# Fitting a minibinder to a GTP-eEF1A C-terminal domain

Let's begin with the surface our binder covers. It is a sheet of strands with a largely hydrophobic middle, edged by arginines, a tryptophan in a loop and a tyrosine on a helix. It belongs to our target, a eukaryotic GTP-eEF1A C-terminal domain-containing protein.

Here is the target: MDFFLWGLKRGYVASNSKDDPAKVAASFTSQVVIMNHLGQIKNGYTPVLDCHTSHIAVKFSEILTKIDWRTGHEIEKEPKFLKNSEAAIINMTPTKPMVVEAYSAYPPLGRFAIRDMRQTVGVGVIKSVVKKDPSGAK

And here is the starting minibinder, 76 residues long: ENSEEYKEKIKKLAKALYAFFLGDDDPEIREEFFELFKELKDSDDAELVEKAAELFFEGLDKGMNYEEFVKFLEKI

Folding the sequences together gives this model.
């Protein structure tokens, strides 16, 4: 059993508030590009995200904006769907405990592959994370 | 298509992703990405996407900036 390799490879436990390791996300906001999806992606879409060693289904709770590839500007707020080749900002909710970070804070936990039906349908980078309330976690 | 041409497609897609996510807002690079996606929009090429994502993640995980990533792609 190699239970400590993950902790050792991270260096110190980030928390010096005793025995609380890195906290799981309640939700997070990501910038994504859809590259291999034949249909429409709508709020509620729940693919698997491959992030570091995590393979967890994550709900696209709300597609917040659609981004224009050519200008980098927002082209539509709260779009009803995304199609292949489109980019967006999406609020996401994990279906199981998932540790992620903003890419700027910790790159390996801040980027992911979007997987559906055993294929990579897109990629994303995490811009911000809302952590679960740690006072009740155990 | 031969394997060298396919490798170049993989690199182009990885480069375009890097430019979009981590580029310095260079319009020429964004236009190159847009043109690439237009060529791929009707393609269900899961291997191309998978391999481009792998290169993209390697650059991200190593903390490369855009110029470093482009040089990395030239060496493979």
């Amino acid at each position: 059993m190699d239970f400590f390799l993950w902790g050792l490879k991270r260096g110190y436990v980030a928390s010096n508030s005793k025995d609380d390791p890195a906290k799981v996300a309640a939700s997070f906001t990501s910038q994504v590009v859809i590259m291999n999806h034949l249909g429409q992606i709508k709020n509620g879409y729940t693919p698997v995200l491959d992030c570091h060693t995590s393979h967890i289904a994550v709900k696209f709770s709300e597609i917040l904006t659609k981004i224009d590839w050519r200008t980098g500007h927002e082209i539509e707020k709260e779009p009803k769907f995304l199609k292949n080749s489109e980019a967006a900002i999406i609020n996401m909710t994990p279906t199981k405990p998932m540790v992620v970070e903003a890419y700027s804070a910790y790159p390996p936990l801040g980027r992911f592959a979007i997987r559906d039906m055993r294929q990579t349908v897109g990629v994303g980078v995490i811009k911000s994370v809302v952590k679960k309330d740690p006072s009740g976690a155990k | 298509e031969n394997s060298e041409e396919y490798k170049e497609k993989i690199k182009k897609l990885a480069k375009a992703l890097y430019a979009f996510f981590l580029g310095d807002d260079d319009p020429e690079i964004r236009e190159e990405f847009f043109e690439l996606f237009k060529e791929l929009k009707d393609s269900d090429d899961a291997e191309l996407v998978e391999k481009a994502a792998e290169l993209f993640f390697e650059g991200l995980d190593k903390g490369m900036n855009y110029e470093e990533f482009v040089k990395f792609l030239e060496k493979i």

The binder's first helix lays Phe20 and Phe21 across the sheet around target Val33. Its second meets the target's loop residues Trp69 and Arg70, and its third runs from target Asn36 to Arg111 and Tyr103.

All the structures and binding effects we discuss come from a predictive model, with no laboratory measurement behind them. Each trial modifies the best design so far, which we call the reference.

## Trial 1: D44E+F57I

We compare the D44E+F57I variant with the reference, and its predicted binding is about equivalent. Loop position 44 merely grazes the target with either acid. In helix 3, Ile57 keeps the phenylalanine's contacts with target Arg111 and Ala113 but loses Phe112 and Val123, while binder Leu60 loses its backbone hydrogen bond to target Tyr103. These losses appear tolerable, but we keep the starting design.

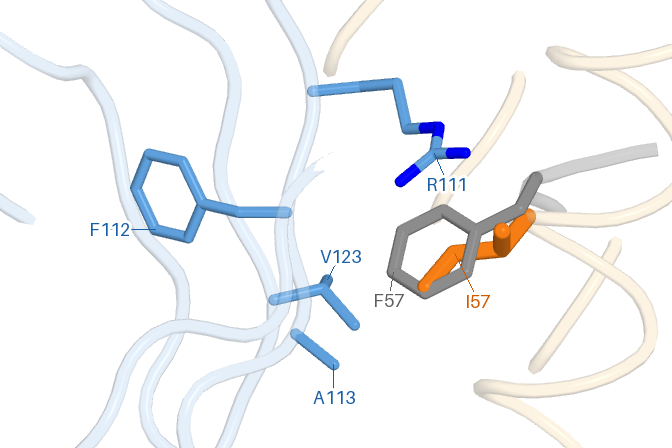
F57I beside target Arg111, Phe112, Ala113 and Val123, with the old side chain gray, the new one orange and target residues blue. In every panel, a dashed line is a polar contact in that particular model; the description keeps to bonds found in a majority of the models.

## Trial 2: L17Y+E50H

What L17Y+E50H does, basically, is leave predicted binding as it was. In helix 1, Tyr17 covers target Val33, Met35 and Val123, just as leucine does. In helix 3, His50 gives up the salt bridge to target Arg115 but still hydrogen-bonds to Thr120, suggesting that this bridge can be spared. The reference stands.

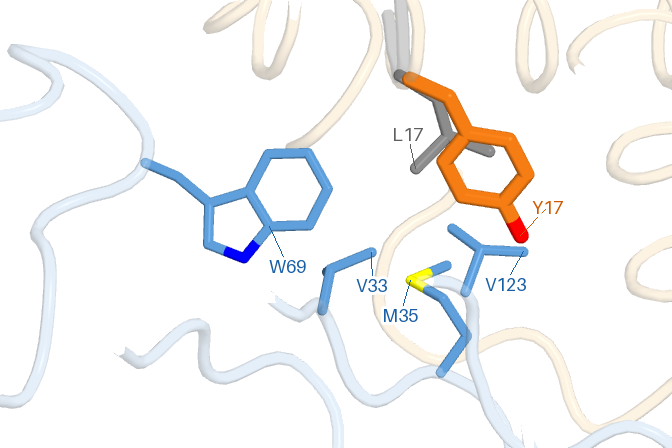
L17Y among target Val33, Met35, Trp69 and Val123.

## Trial 3: F21L+D61S

Put simply, F21L+D61S is predicted to make this binder stick far less tightly. In the reference, Phe21 spans target strand residues Gln31 to Val33 and Val123 to Val125, and binder Asp61 forms a salt bridge with target Arg111. The variant cannot be placed reliably, so we have no new contacts to inspect. Losing the ring, the charge or both could be responsible.

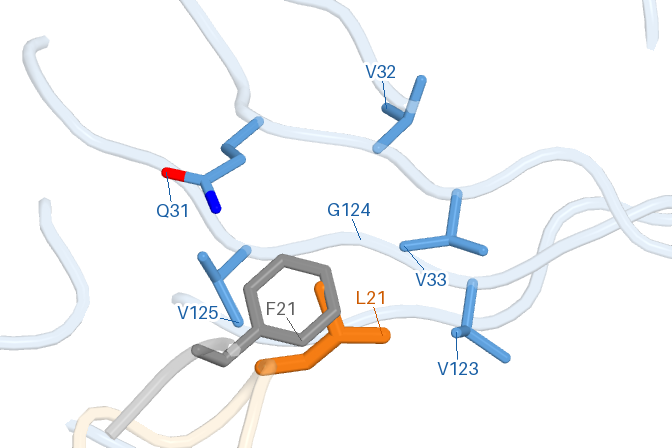
F21L with target Gln31 to Val33 and Val123 to Val125.

## Trial 4: F33Y+V49I

If we introduce F33Y+V49I, what we see is steady predicted binding. In helix 2, Phe33 leans on target Trp69, which the tyrosine only brushes. In helix 3, Ile49 holds on to target Met35 but lacks valine's contacts with Asn36 and Thr120. Similar side chains seem acceptable here, though we have no gain to carry forward.

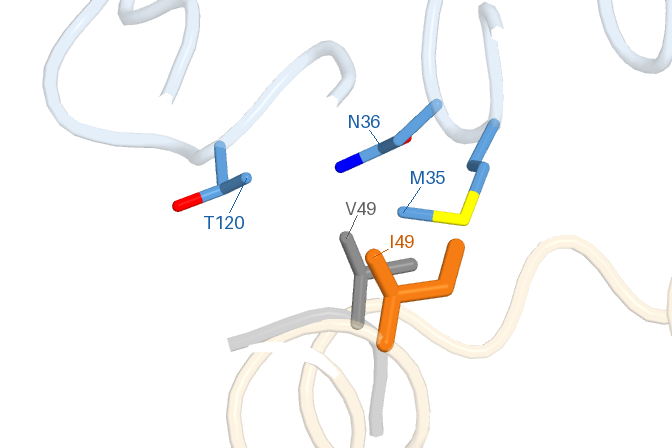
V49I near target Met35, Asn36 and Thr120.

## Trial 5: F20V+F57M

F20V+F57M, applied to the reference, yields a looser binder in the model. Binder Phe20 reaches target Gln31, Val33, Ile67, Trp69 and Ala87, whereas the small valine reaches only Trp69. Binder Met57 loses target Ala113 and Val123. Elsewhere, the binder gains a hydrogen bond through Arg30 and loses one through Leu60. Since position 57 tolerates isoleucine, the missing ring at 20 is the likelier cause, though it is not isolated.

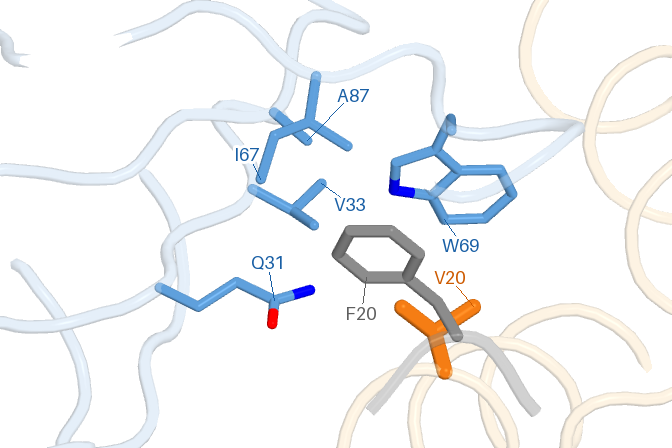
F20V with target Gln31, Val33, Ile67, Trp69 and Ala87.

## Trial 6: L22I+F34Y

Set against the reference, the L22I+F34Y variant is predicted to bind about equally well. Binder position 22 still rests against target Tyr103, and position 34 against target Arg70, as we might expect from such conservative substitutions. Binder Glu50 adds a hydrogen bond to the backbone of target Thr120 without evident benefit, and the reference stays.

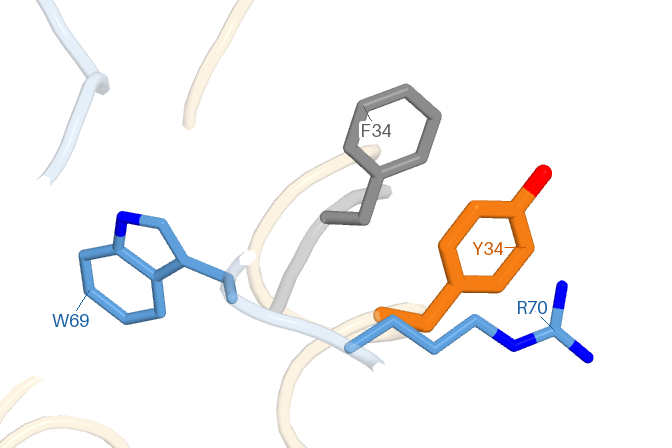
F34Y beside target Trp69 and Arg70.

## Trial 7: R30M+A53L

What R30M+A53L does is reduce predicted binding. In helix 2, position 30 trades target Arg70 for Trp69. In helix 3, Ala53 only skims target Val123, while the larger leucine presses against both Val123 and Thr120. Meanwhile, binder Leu17 loses target Val33 and Val123. Extra bulk at 53 may be crowding its neighbor off the sheet.

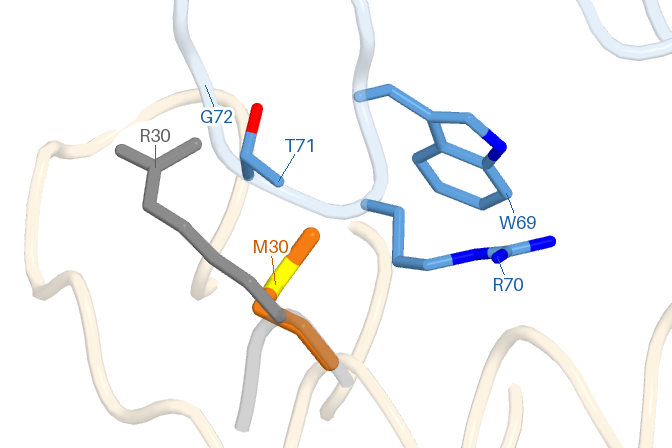
R30M alongside target Trp69, Arg70, Thr71 and Gly72.

## Trial 8: K41R+A46G

Put simply, with K41R+A46G we expect the binder to stick much as before. In helix 2, Lys41 hardly meets target Asn84, whereas arginine hydrogen-bonds to Ser85. In helix 3, Gly46 sheds alanine's faint contact with target Gln119. The new hydrogen bond brings no net advantage, so neither substitution is kept.

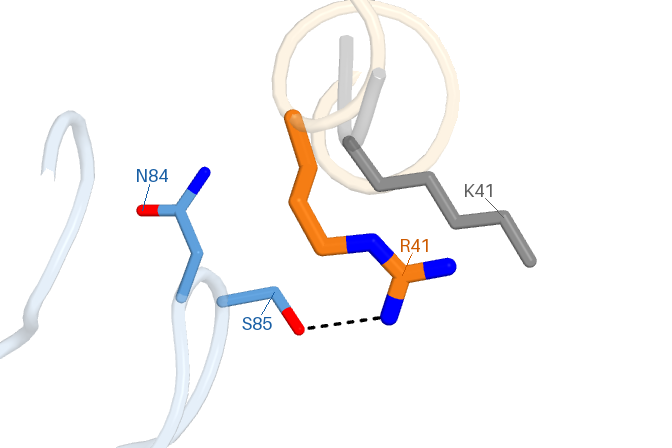
K41R next to target Asn84 and Ser85.

## Trial 9: F21M+D61E

If we introduce F21M+D61E, we see far looser binding in the prediction. Binder Met21 keeps most of the phenylalanine's partners but loses target Val123. Binder Glu61 remains negative, yet the longer side chain no longer forms the salt bridge with target Arg111. Ring shape or precise reach may therefore matter, although we cannot separate the two.

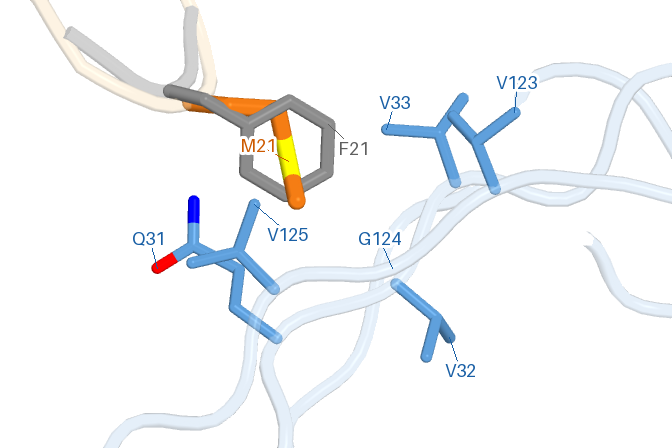
F21M against target Gln31 to Val33 and Val123 to Val125.

## Trial 10: K41Q+A53Y

Applying K41Q+A53Y yields what is predicted to be a looser binder. Binder Gln41, like the lysine, has only glancing contacts. Binder Tyr53 hydrogen-bonds to the backbone of target Met35 and lies against Thr120, Gly122 and Val123. But binder Leu17 exchanges target Met35 and Val123 for Trp69. Again, a large residue at 53 seems to gain contacts at its neighbor's expense.

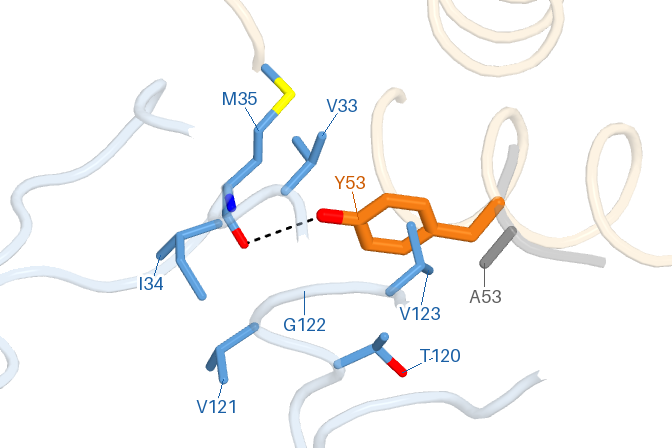
A53Y with target Val33 to Met35 and Thr120 to Val123.

## Trial 11: L17I+K41V

We compare the L17I+K41V variant with the reference, and its predicted binding is better. Where binder Lys41 scarcely engages, valine settles against target Met35 and Ser85. Binder Ile17 keeps target Met35 but gives up Val33 and Val123, and binder Phe20 and Phe21 lose target Val33 and Gly124, respectively.

Snugger hydrophobic cover around the methionine may outweigh these losses. That would fit arginine and glutamine at 41, neither of which reaches it, but credit belongs to the pair. Both substitutions enter the reference.

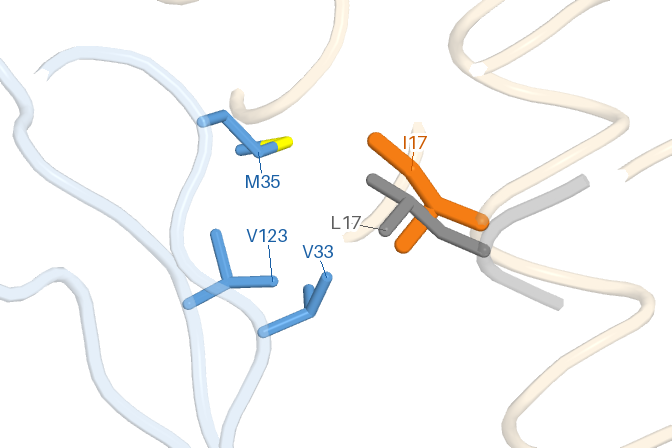
L17I among target Val33, Met35 and Val123.

## Trial 12: E50K+D61L

What E50K+D61L does, basically, is cut predicted binding sharply. Helix 3 loses its salt bridges to target Arg115 and Arg111. Binder Lys50 just grazes target Thr120, and binder Leu61 touches target Arg111 without balancing its charge. Given that histidine is tolerated at 50, the likely trouble is the reversed charge there, the loss of Asp61, or both.

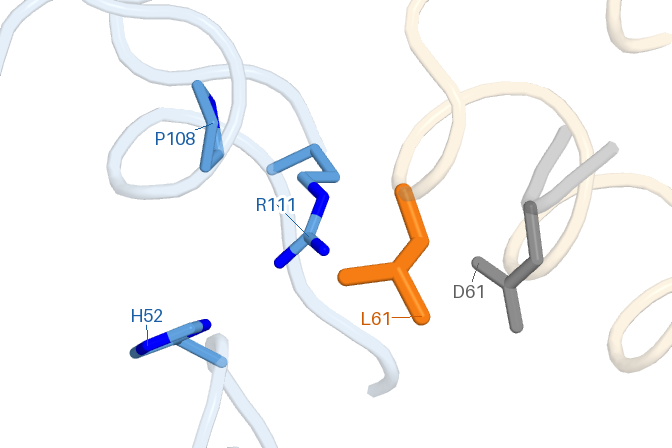
D61L near target His52, Pro108 and Arg111.

## Trial 13: A19N+F34Q

Put simply, A19N+F34Q makes the modelled binder stick more tightly. In helix 1, Asn19 lightly touches target Trp69, where alanine has no steady partner. In helix 2, Gln34 keeps the phenylalanine's contact with target Trp69 and releases Arg70.

Elsewhere, binder Pro27 now meets target Arg70, binder Leu13 reaches target Met35, and binder Phe20 regains target Val33. Perhaps the helices seat themselves more closely. We carry both substitutions forward.

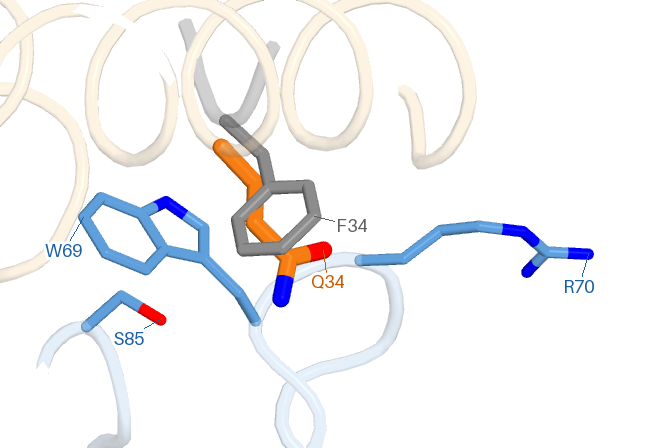
F34Q with target Trp69, Arg70 and Ser85.

## Trial 14: A46L+V49D

If we introduce A46L+V49D, computed binding becomes much looser. Binder Leu46 makes fuller contact with target Asn36 and Gln119 than alanine does, but binder Asp49 loses target Asn36 and Thr120, keeping only Met35. Placing a charge against that hydrophobic side chain is plausibly costly. The contacts of binder Leu13 and Pro27 also disappear.

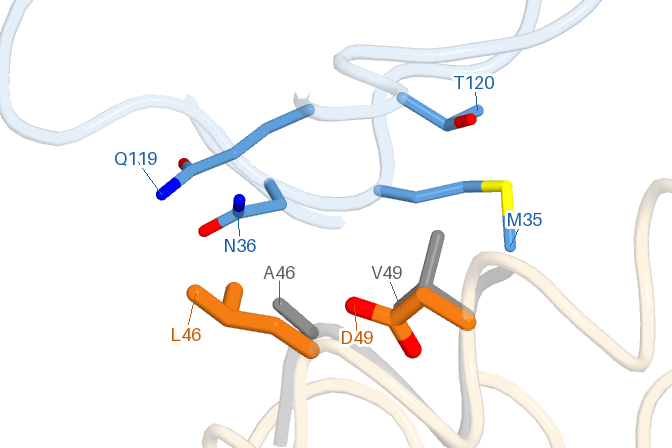
A46L+V49D beside target Met35, Asn36, Gln119 and Thr120.

## Trial 15: P27I+E31A

P27I+E31A, applied to the reference, yields weaker predicted binding. Both positions lie in helix 2 and face target Arg70. Isoleucine keeps the proline's contact and adds target Thr71. Alanine still touches the arginine but cannot replace glutamate's salt bridge, which is probably the more important change.

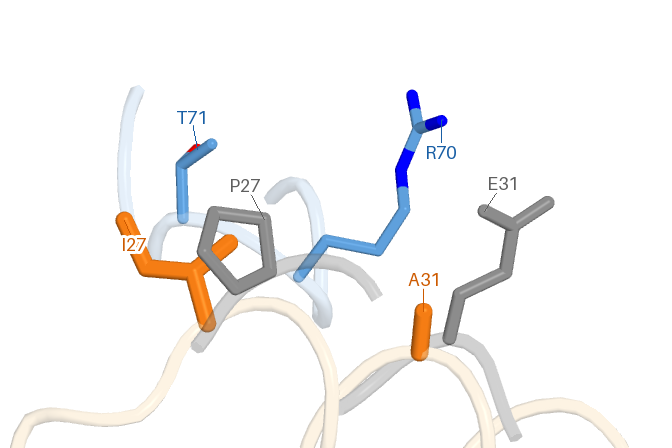
P27I+E31A facing target Arg70 and Thr71.

## Trial 16: F57D+L60I

Compared with the reference, the F57D+L60I variant is predicted to bind far worse. Binder Asp57 abandons the ring's patch on target Arg111, Phe112, Ala113 and Val123, hydrogen-bonding to Thr120 instead. Binder Ile60 keeps target Arg111 but loses Tyr103, and the whole binder shifts. A carboxylate seems poorly suited to a patch that accepts phenylalanine or isoleucine.

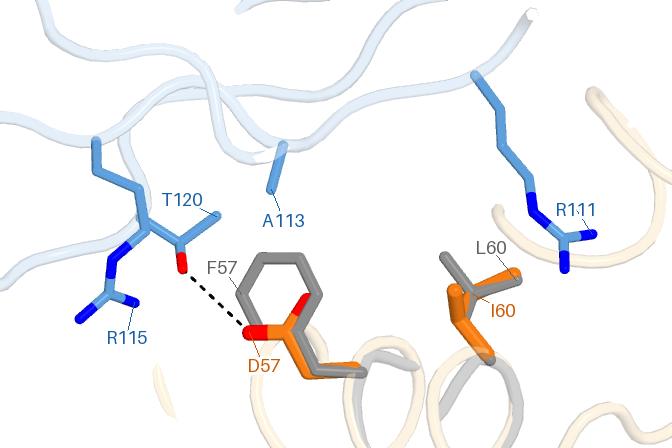
F57D+L60I with target Arg111, Ala113, Arg115 and Thr120, the old binder overlaid on the new pose.

## Trial 17: F37L+L60E

What F37L+L60E does is greatly reduce predicted binding. In helix 2, Phe37 spans target Val33, Met35, Trp69 and Ser85, while leucine retains only Trp69. Binder Glu60 still touches target Arg111 and hydrogen-bonds to Tyr103. Binder Leu13, Phe20 and Pro27 also lose contacts. The missing ring is a plausible cause, though the new charge may contribute. We keep the reference.

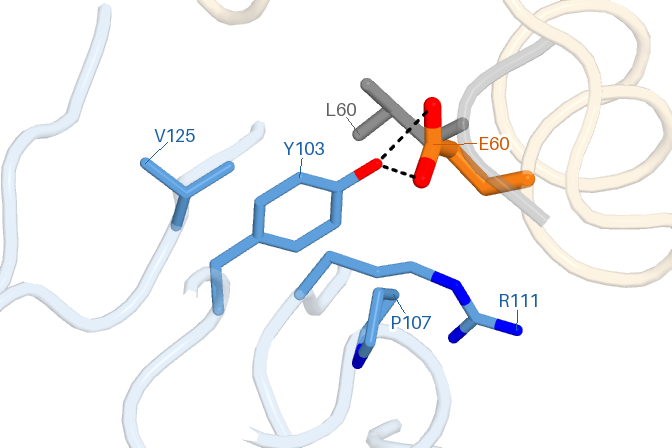
L60E among target Tyr103, Pro107, Arg111 and Val125.

## What this target wants from a binder

Our best design carries L17I+A19N+F34Q+K41V. It is predicted to bind far better than the starting design, and its interface is modelled with confidence.

Here is its sequence: ENSEEYKEKIKKLAKAIYNFFLGDDDPEIREEFQELFKELVDSDDAELVEKAAELFFEGLDKGMNYEEFVKFLEKI

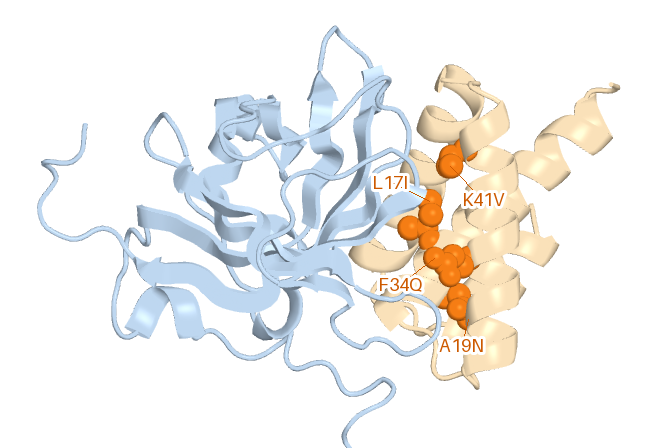
The final complex, with the target pale blue, the binder pale orange and the side chains that differ from the start as orange spheres.

So what do the predictions favor? Remember that our substitutions come in pairs, so lessons about single positions are inferences. At the center, they favor broad aromatic side chains at binder positions 20, 21 and 37, gathered around target Val33, with phenylalanine or isoleucine at 57. Around target Met35, they favor branched hydrophobic residues: binder Leu13, Ile17, Val41 and Val49.

At the rim, they favor binder Asp61 opposite target Arg111, binder Glu31 opposite target Arg70, and binder Leu60 beside target Tyr103. The binder's neutral polar pair, Asn19 and Gln34, suits the surroundings of target Trp69, and position 50 accepts glutamate or histidine as a hydrogen-bond partner for target Thr120.

Finally, the predictions argue against replacing the central rings with smaller side chains, adding bulk at binder position 53, putting acids at 49 or 57, or stripping the acids from helix 3 where it faces the target's arginines.